The starting design was a 124-residue nanobody modelled against a MobA-like NTP transferase domain-containing protein from Asticcacaulis. Nothing here was measured: the structures were predicted, and every binding outcome was inferred from them.

Target sequence: MLPAVIVLAAGLSRRFGDADKLMALLRGRPMVAHVLDTVRAVEAGQRVVVTQAGSGVLALAEGFDVVVNPDPEAGMGLSIALGVAALRPDVEAVFFALGDMPFVETSVFGVLAAVEADIVVPEYDGRQGHPVLFRRACFEELRRLDGQAGARRVIENGWYNVTILGMPGNGGLIDLDTPEDFDR

Starting nanobody: QVQLVESGGGLVQAGDSLTLSCAASGRTSDAVTMGWFRQHPGKEREFVASINLIYGRTYYADSVKGRFTISRDDVKNMVYLQMNSLKPEDTAVYYCAASLVQYADSRFENANYWGQGTQVTVSS

Predicted starting complex, target first:
Amino acid sequence: MLPAVIVLAAGLSRRFGDADKLMALLRGRPMVAHVLDTVRAVEAGQRVVVTQAGSGVLALAEGFDVVVNPDPEAGMGLSIALGVAALRPDVEAVFFALGDMPFVETSVFGVLAAVEADIVVPEYDGRQGHPVLFRRACFEELRRLDGQAGARRVIENGWYNVTILGMPGNGGLIDLDTPEDFDR
Amino acid sequence: QVQLVESGGGLVQAGDSLTLSCAASGRTSDAVTMGWFRQHPGKEREFVASINLIYGRTYYADSVKGRFTISRDDVKNMVYLQMNSLKPEDTAVYYCAASLVQYADSRFENANYWGQGTQVTVSS
Repeated sequence: MLPAVIVLAAGLSRRFGDADKLMALLRGRPMVAHVLDTVRAVEAGQRVVVTQAGSGVLALAEGFDVVVNPDPEAGMGLSIALGVAALRPDVEAVFFALGDMPFVETSVFGVLAAVEADIVVPEYDGRQGHPVLFRRACFEELRRLDGQAGARRVIENGWYNVTILGMPGNGGLIDLDTPEDFDR
Repeated sequence: QVQLVESGGGLVQAGDSLTLSCAASGRTSDAVTMGWFRQHPGKEREFVASINLIYGRTYYADSVKGRFTISRDDVKNMVYLQMNSLKPEDTAVYYCAASLVQYADSRFENANYWGQGTQVTVSS
């Protein structure tokens, strides 16, 4: 009934030097903590966080099912596949939320979940953004992703009913990649 | 190299205690759940106890609750099973198991890694 949410929090930044950018402070709290708090406020059927060994995310994950990606350098596709593999059998839809996009608002999830399609993509000021909703028809293909391929391949392959929904604001377009980005 | 190494098994009398140890190394040291299963002769493995390595929550099978205690040493990457008041029915091969997945609201469900097993024999 309610969608699951998978927070992708493994292997997200080499441009941040040696530091884990997900743990960098944004308004006094780790950036990823903002994402996890947003997702805790979503009415979700299951909450999953995919991260890596030794990550500070592990200590912030209360209320989440935790998945450790053993090869975070293989690319986002493996994290997606591992997250989907951890979904309970009765889950019919999943959102992917990125651990480096702290400005996505909780209300976006409910609006997107109301749309009847296999895949629902939010659009902000003419640009496609996040979070993206995938229904069960997509799960087998998502589970098979490996390495560098992301969910875009699934969106664009022509097999699924895709709806693009215009959304207010731009929080679903903003990711934080460099130390300068954290001054916002 | 991926290893879970059990130790501490043996032959004891009913009423005795034993402590099993499991050392995690390599990829198994990245686990977020560890636990113990056991296999009686001719039967499938059954759950005994598990520990959530993030927050320390423990789970026990009904047959061992109150008698067995699972614990951990994060510095040594060790998990222990203290087995008190042993009964002949506890005779089994005990396996350490580890998972890269921790479900927030349930016990150890799926193992990614298994040890070789250690025999515990409890005589009457």

Residues are numbered sequentially along each chain, without an antibody numbering scheme. The binder's CDR3 lay along a target strand, with backbone hydrogen bonds pairing Leu100 with target Val68 and Gln102 with target Val66. The backbone of binder Ala104 bonded to target Asp65, while binder Leu100, Val101 and Tyr103 added side-chain packing. In CDR1, Arg27 bonded to the backbone of target Pro70, and Val32 rested against target Val68. In CDR2, Ile54 covered target Leu58 and Val66, and Tyr55 bonded to the backbone of target Ala61 and Glu62.

## Round 1

I54M + Y103P was predicted to be very damaging, and no reliable bound arrangement emerged. Binder Ile54 had occupied a hydrophobic patch, while Tyr103 had lain against target Asp65 and bonded to the backbone of target Ala86. Proline cannot supply that bond and might distort CDR3, but the more flexible methionine could also have contributed.

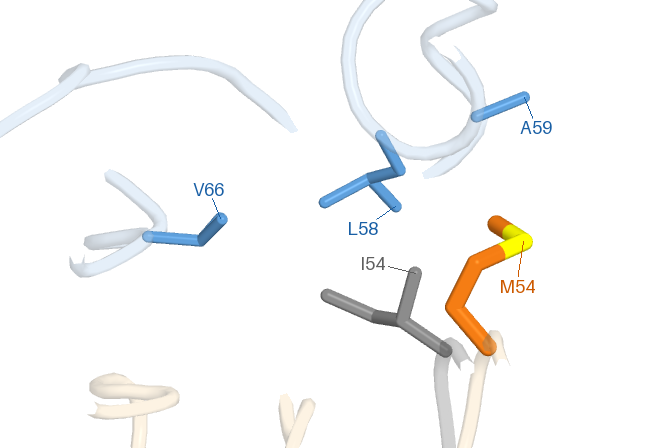
I54M beside target Leu58, Ala59 and Val66, with the old side chain in gray, the new one in orange and target residues in blue. Dashes in these pictures mark polar contacts in a single prediction; some don't hold up in repeat predictions, and the text doesn't count them.

## Round 2

L100F alone sharply decreased predicted affinity. The leucine had fitted against target Val68 and Pro70, whereas the phenylalanine variant could not be placed with confidence. Both residues are hydrophobic, so the likely problem was fitting a larger, rigid ring beside the paired backbones.

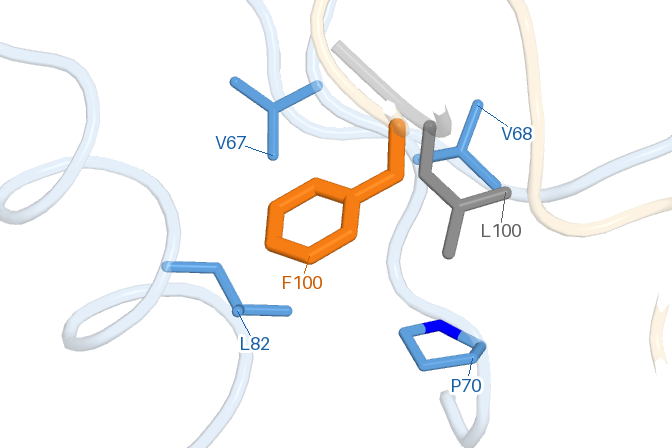
L100F among target Val67, Val68, Pro70 and Leu82.

## Round 3

R27I + V101G was expected to hurt badly, and the complex became uncertain. Isoleucine cannot reproduce the arginine's side-chain hydrogen bond to target Pro70. Glycine removes the side chain that had covered target Val67 and may loosen CDR3. Either loss could have been responsible.

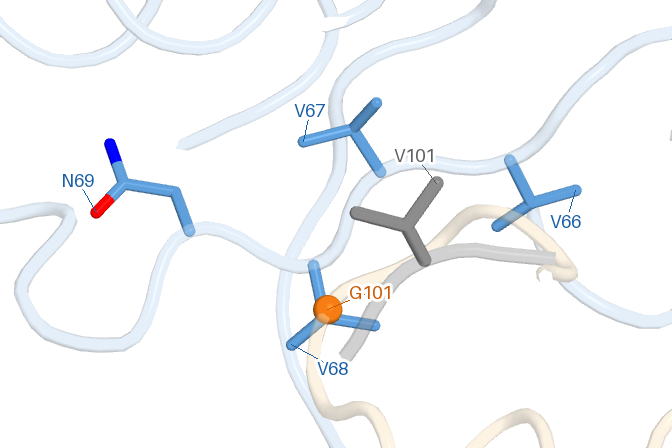
V101G laid onto the parent's pose, near target Val66, Val67, Val68 and Asn69.

## Round 4

Q102M + A104L was predicted to be tolerated but offered no gain, so the parent sequence stayed unchanged. Both binder positions kept their backbone hydrogen bonds. Met102 added packing against target Val66, and Leu104 against target Gly63 and Phe64. These positions appeared to contribute mainly through their main chain.

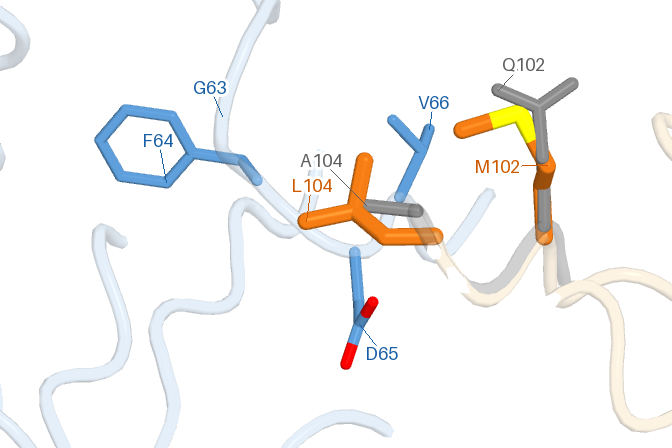
Q102M + A104L along target Gly63, Phe64, Asp65 and Val66.

## Round 5

D30F + A104S was predicted to bind much worse. Binder Asp30 had only grazed the target; Phe30 settled against target Ala53 and Pro70, and Ser104 added a hydrogen bond to target Asp65. However, binder Arg27 and Tyr55 lost their bonds to target Pro70 and Glu62, respectively, and Leu100 lost its packing against target Val68. The new contacts apparently displaced more useful ones.

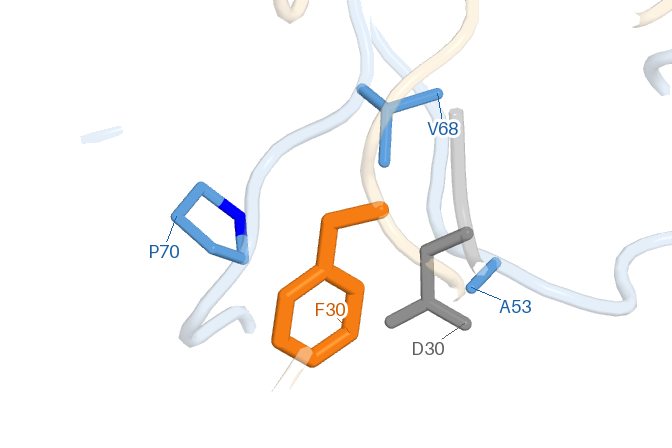
D30F near target Ala53, Val68 and Pro70.

## Round 6

V101I + Y103S was predicted to be severely harmful, leaving no convincing placement of the nanobody. Isoleucine added bulk where valine had met target Val67. Serine was probably too short to replace the tyrosine's packing against target Asp65 or its reach to target Ala86. The two effects were not separated.

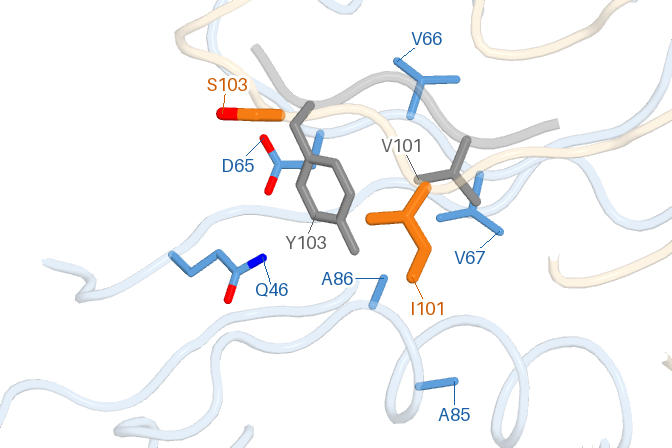
V101I + Y103S with target Gln46, Asp65, Val66, Val67, Ala85 and Ala86.

## Round 7

With D30Y + L100A, predicted affinity fell steeply and the binding geometry became unreliable. Alanine probably could not fill the leucine's space against target Val68 and Pro70. Tyrosine also put a large ring where binder Asp30 had made only glancing contact, as phenylalanine had in round 5.

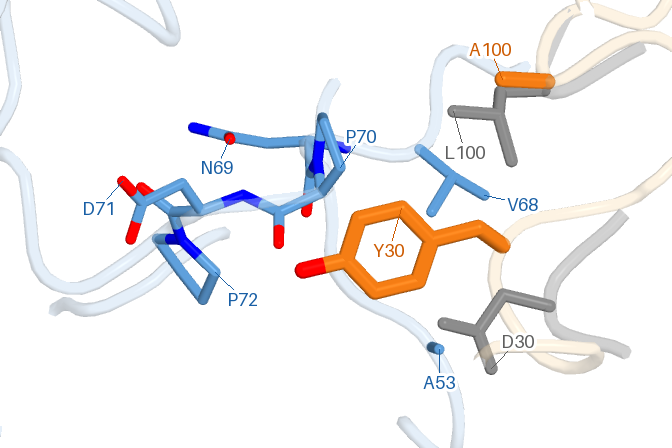
D30Y + L100A laid onto the parent's pose, near target Ala53 and Val68 through Pro72.

## Round 8

V32I + L100P was predicted to be highly damaging and yielded no dependable complex. Both original residues had touched target Val68. Proline lacks the amide hydrogen used in strand pairing, making it a plausible cause, although the larger Ile32 may also have crowded the site.

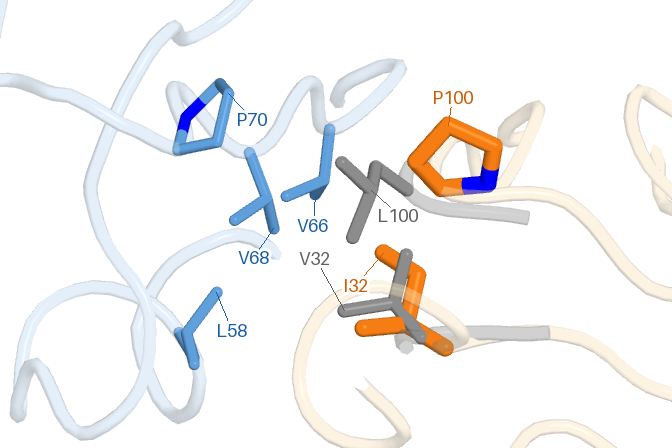
V32I + L100P with target Leu58, Val66, Val68 and Pro70.

## Round 9

R107T + A111P was predicted to be advantageous and became the parent sequence. Neither CDR3 position held a steady target contact before or after, but binder Arg57 gained a salt bridge to target Glu62. The substitutions may have adjusted the loop and the nanobody's seating, though neither could be credited individually.

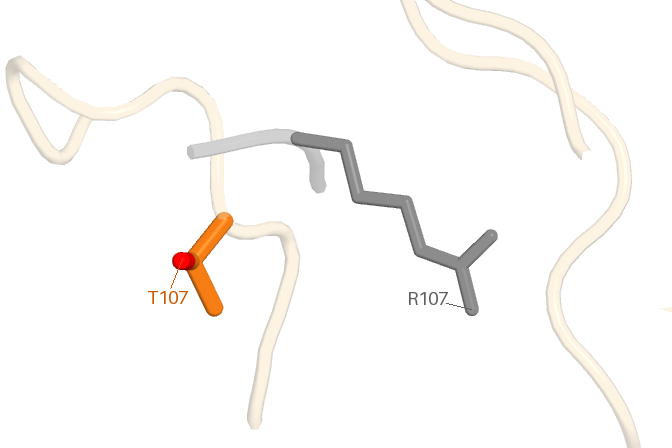
R107T, with no target residue close enough to be drawn.

## Round 10

S29W + V101I was predicted to bind far worse than the new parent sequence. Binder Trp29 rested against target Ala53, which serine had merely brushed, and Ile101 reached target Ala86 while retaining target Val67. These added contacts did not explain the decline. V101I had also appeared in round 6, which cast suspicion on it without isolating its effect.

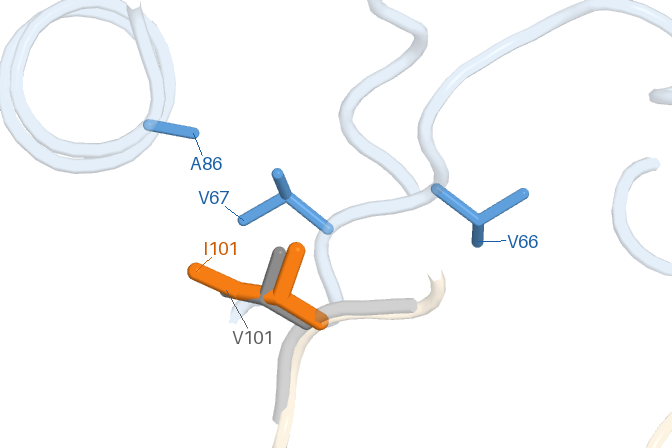
V101I beside target Val66, Val67 and Ala86.

## Round 11

F108I decreased predicted affinity and was not retained. Neither side chain contacted the target consistently. Elsewhere, binder Ala104 gained packing against target Gly63 and Phe64, but binder Asp105 came close to target Asp65. The phenylalanine may have supported a loop shape that kept those negative charges apart.

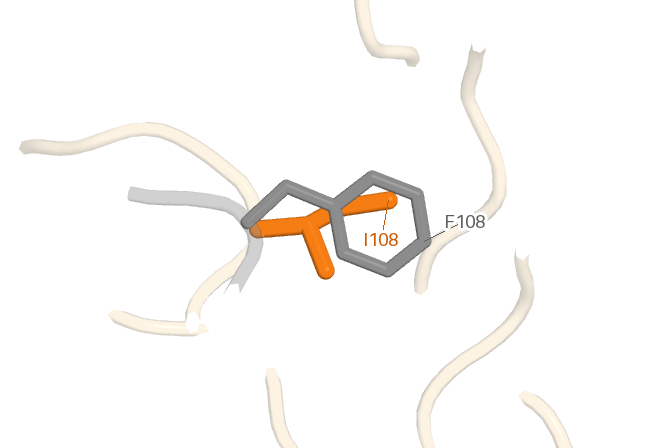
F108I, with no target residue within drawing range.

## Round 12

R27L + L100I was expected to hurt substantially. Binder Leu27 lost the arginine's bond to target Pro70. Ile100 preserved the backbone pairing with target Val68, but its packing moved from target Pro70 to Leu82. Both substitutions thus released Pro70, a plausible cost that new contact between binder Val101 and target Ala86 did not offset.

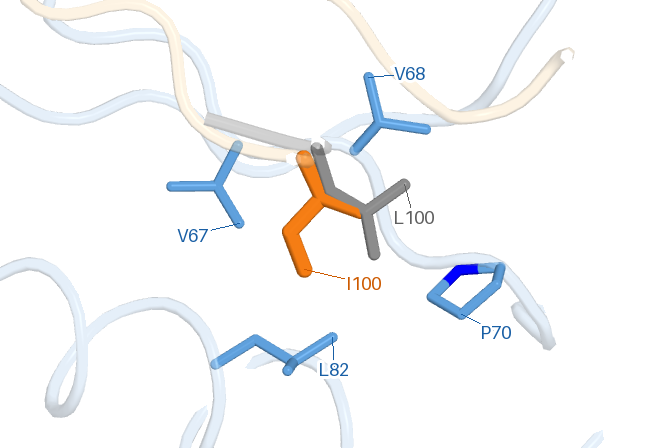
L100I among target Val67, Val68, Pro70 and Leu82.

## Round 13

S106G increased predicted affinity and was carried forward. The position had no persistent target contact in either form. Binder Tyr55 gained a hydrogen bond to the backbone of target Ala59, and Ala104 gained packing against target Gly63. Glycine permits backbone angles unfavorable for serine, which may have let CDR3 settle more comfortably.

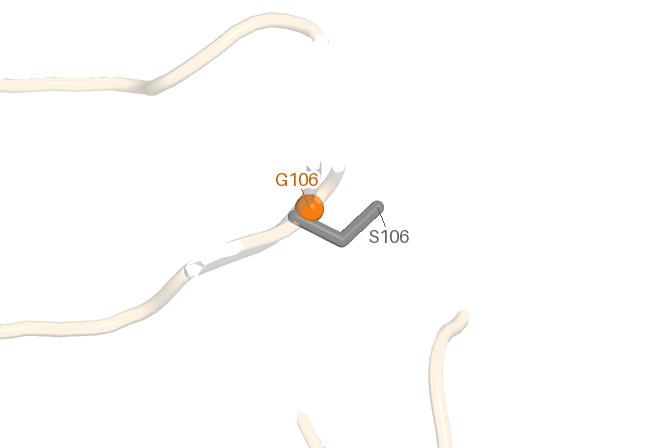
S106G, with no target residue near enough to show.

## Round 14

A31V + Y55H was predicted to be helpful and entered the parent sequence. Binder position 31 had no steady target contact either way. Tyr55 had bonded to the backbone of target Leu58, Ala59, Ala61 and Glu62, whereas His55 only skimmed that region, and binder Ala104 lost its packing against target Gly63. The contacts did not explain the improvement, but they suggested that the tyrosine's bonds were dispensable.

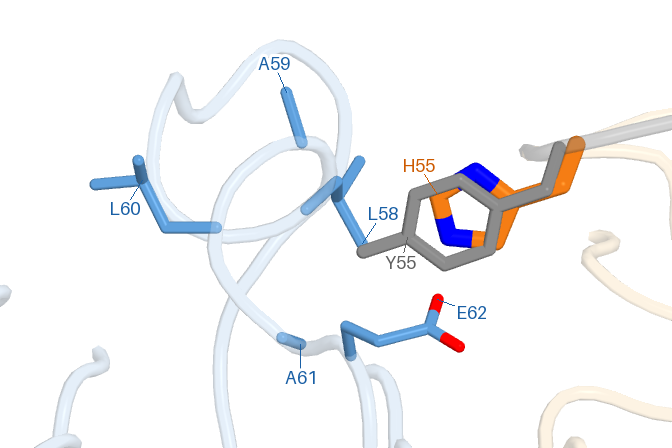
Y55H beside target Leu58 through Glu62.

## Round 15

R27T + Y103S was predicted to be very harmful, with no trustworthy bound structure. Binder Arg27 had bonded to target Pro70, while Tyr103 had bonded to target Ala86 and lain against target Asp65 and Arg88. Threonine and serine can form hydrogen bonds, but probably lacked the reach needed here.

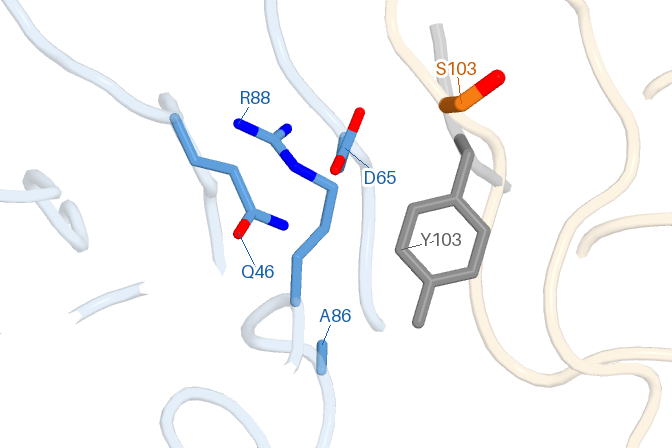
Y103S with target Gln46, Asp65, Ala86 and Arg88.

## The resulting design

The best design came from round 14. It carried A31V + Y55H + S106G + R107T + A111P and was predicted to bind far better than the start.

Final nanobody: QVQLVESGGGLVQAGDSLTLSCAASGRTSDVVTMGWFRQHPGKEREFVASINLIHGRTYYADSVKGRFTISRDDVKNMVYLQMNSLKPEDTAVYYCAASLVQYADGTFENPNYWGQGTQVTVSS

Its confidently modelled interface retained the original strand pairing. Salt bridges now joined binder Arg57 to target Glu62 and binder Asp105 to target Arg88, and binder Asp30 rested against target Val68 and Pro70.

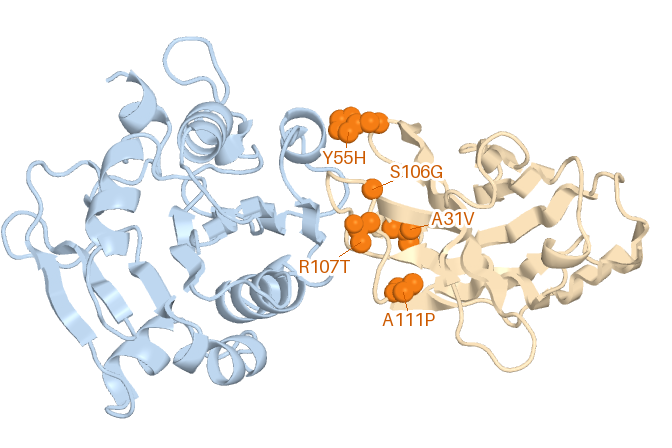
The final complex, with the target in pale blue, the binder in pale orange and side chains that differ from the start as orange spheres.

## What the predictions favored

The predictions favored a CDR3 whose backbone, at positions 100, 102 and 104, bonded to target Val68, Val66 and Asp65. Side chains at 102 and 104 had some latitude. Around this pairing, the preferred binder kept medium-sized aliphatic residues: Leu100 against target Pro70, Val101 against Val67, Val32 against Val68, and Ile54 against Leu58 and Val66. Long hydrogen-bonding side chains, binder Arg27 and Tyr103, reached the target backbone, while binder Arg57 and Asp105 complemented the flanking charges.

Every variant altering binder position 27, 100, 101 or 103 was predicted to bind much worse, although only L100F was tested alone. The predictions also argued against proline in the pairing segment, large aromatics at 29 or 30 (both seen only in paired substitutions), and replacing Phe108 with isoleucine. Extra packing was no guarantee of improvement. The predicted gains came from preserving the central contacts and changing residues at the edge of the interface or in the part of CDR3 beyond it.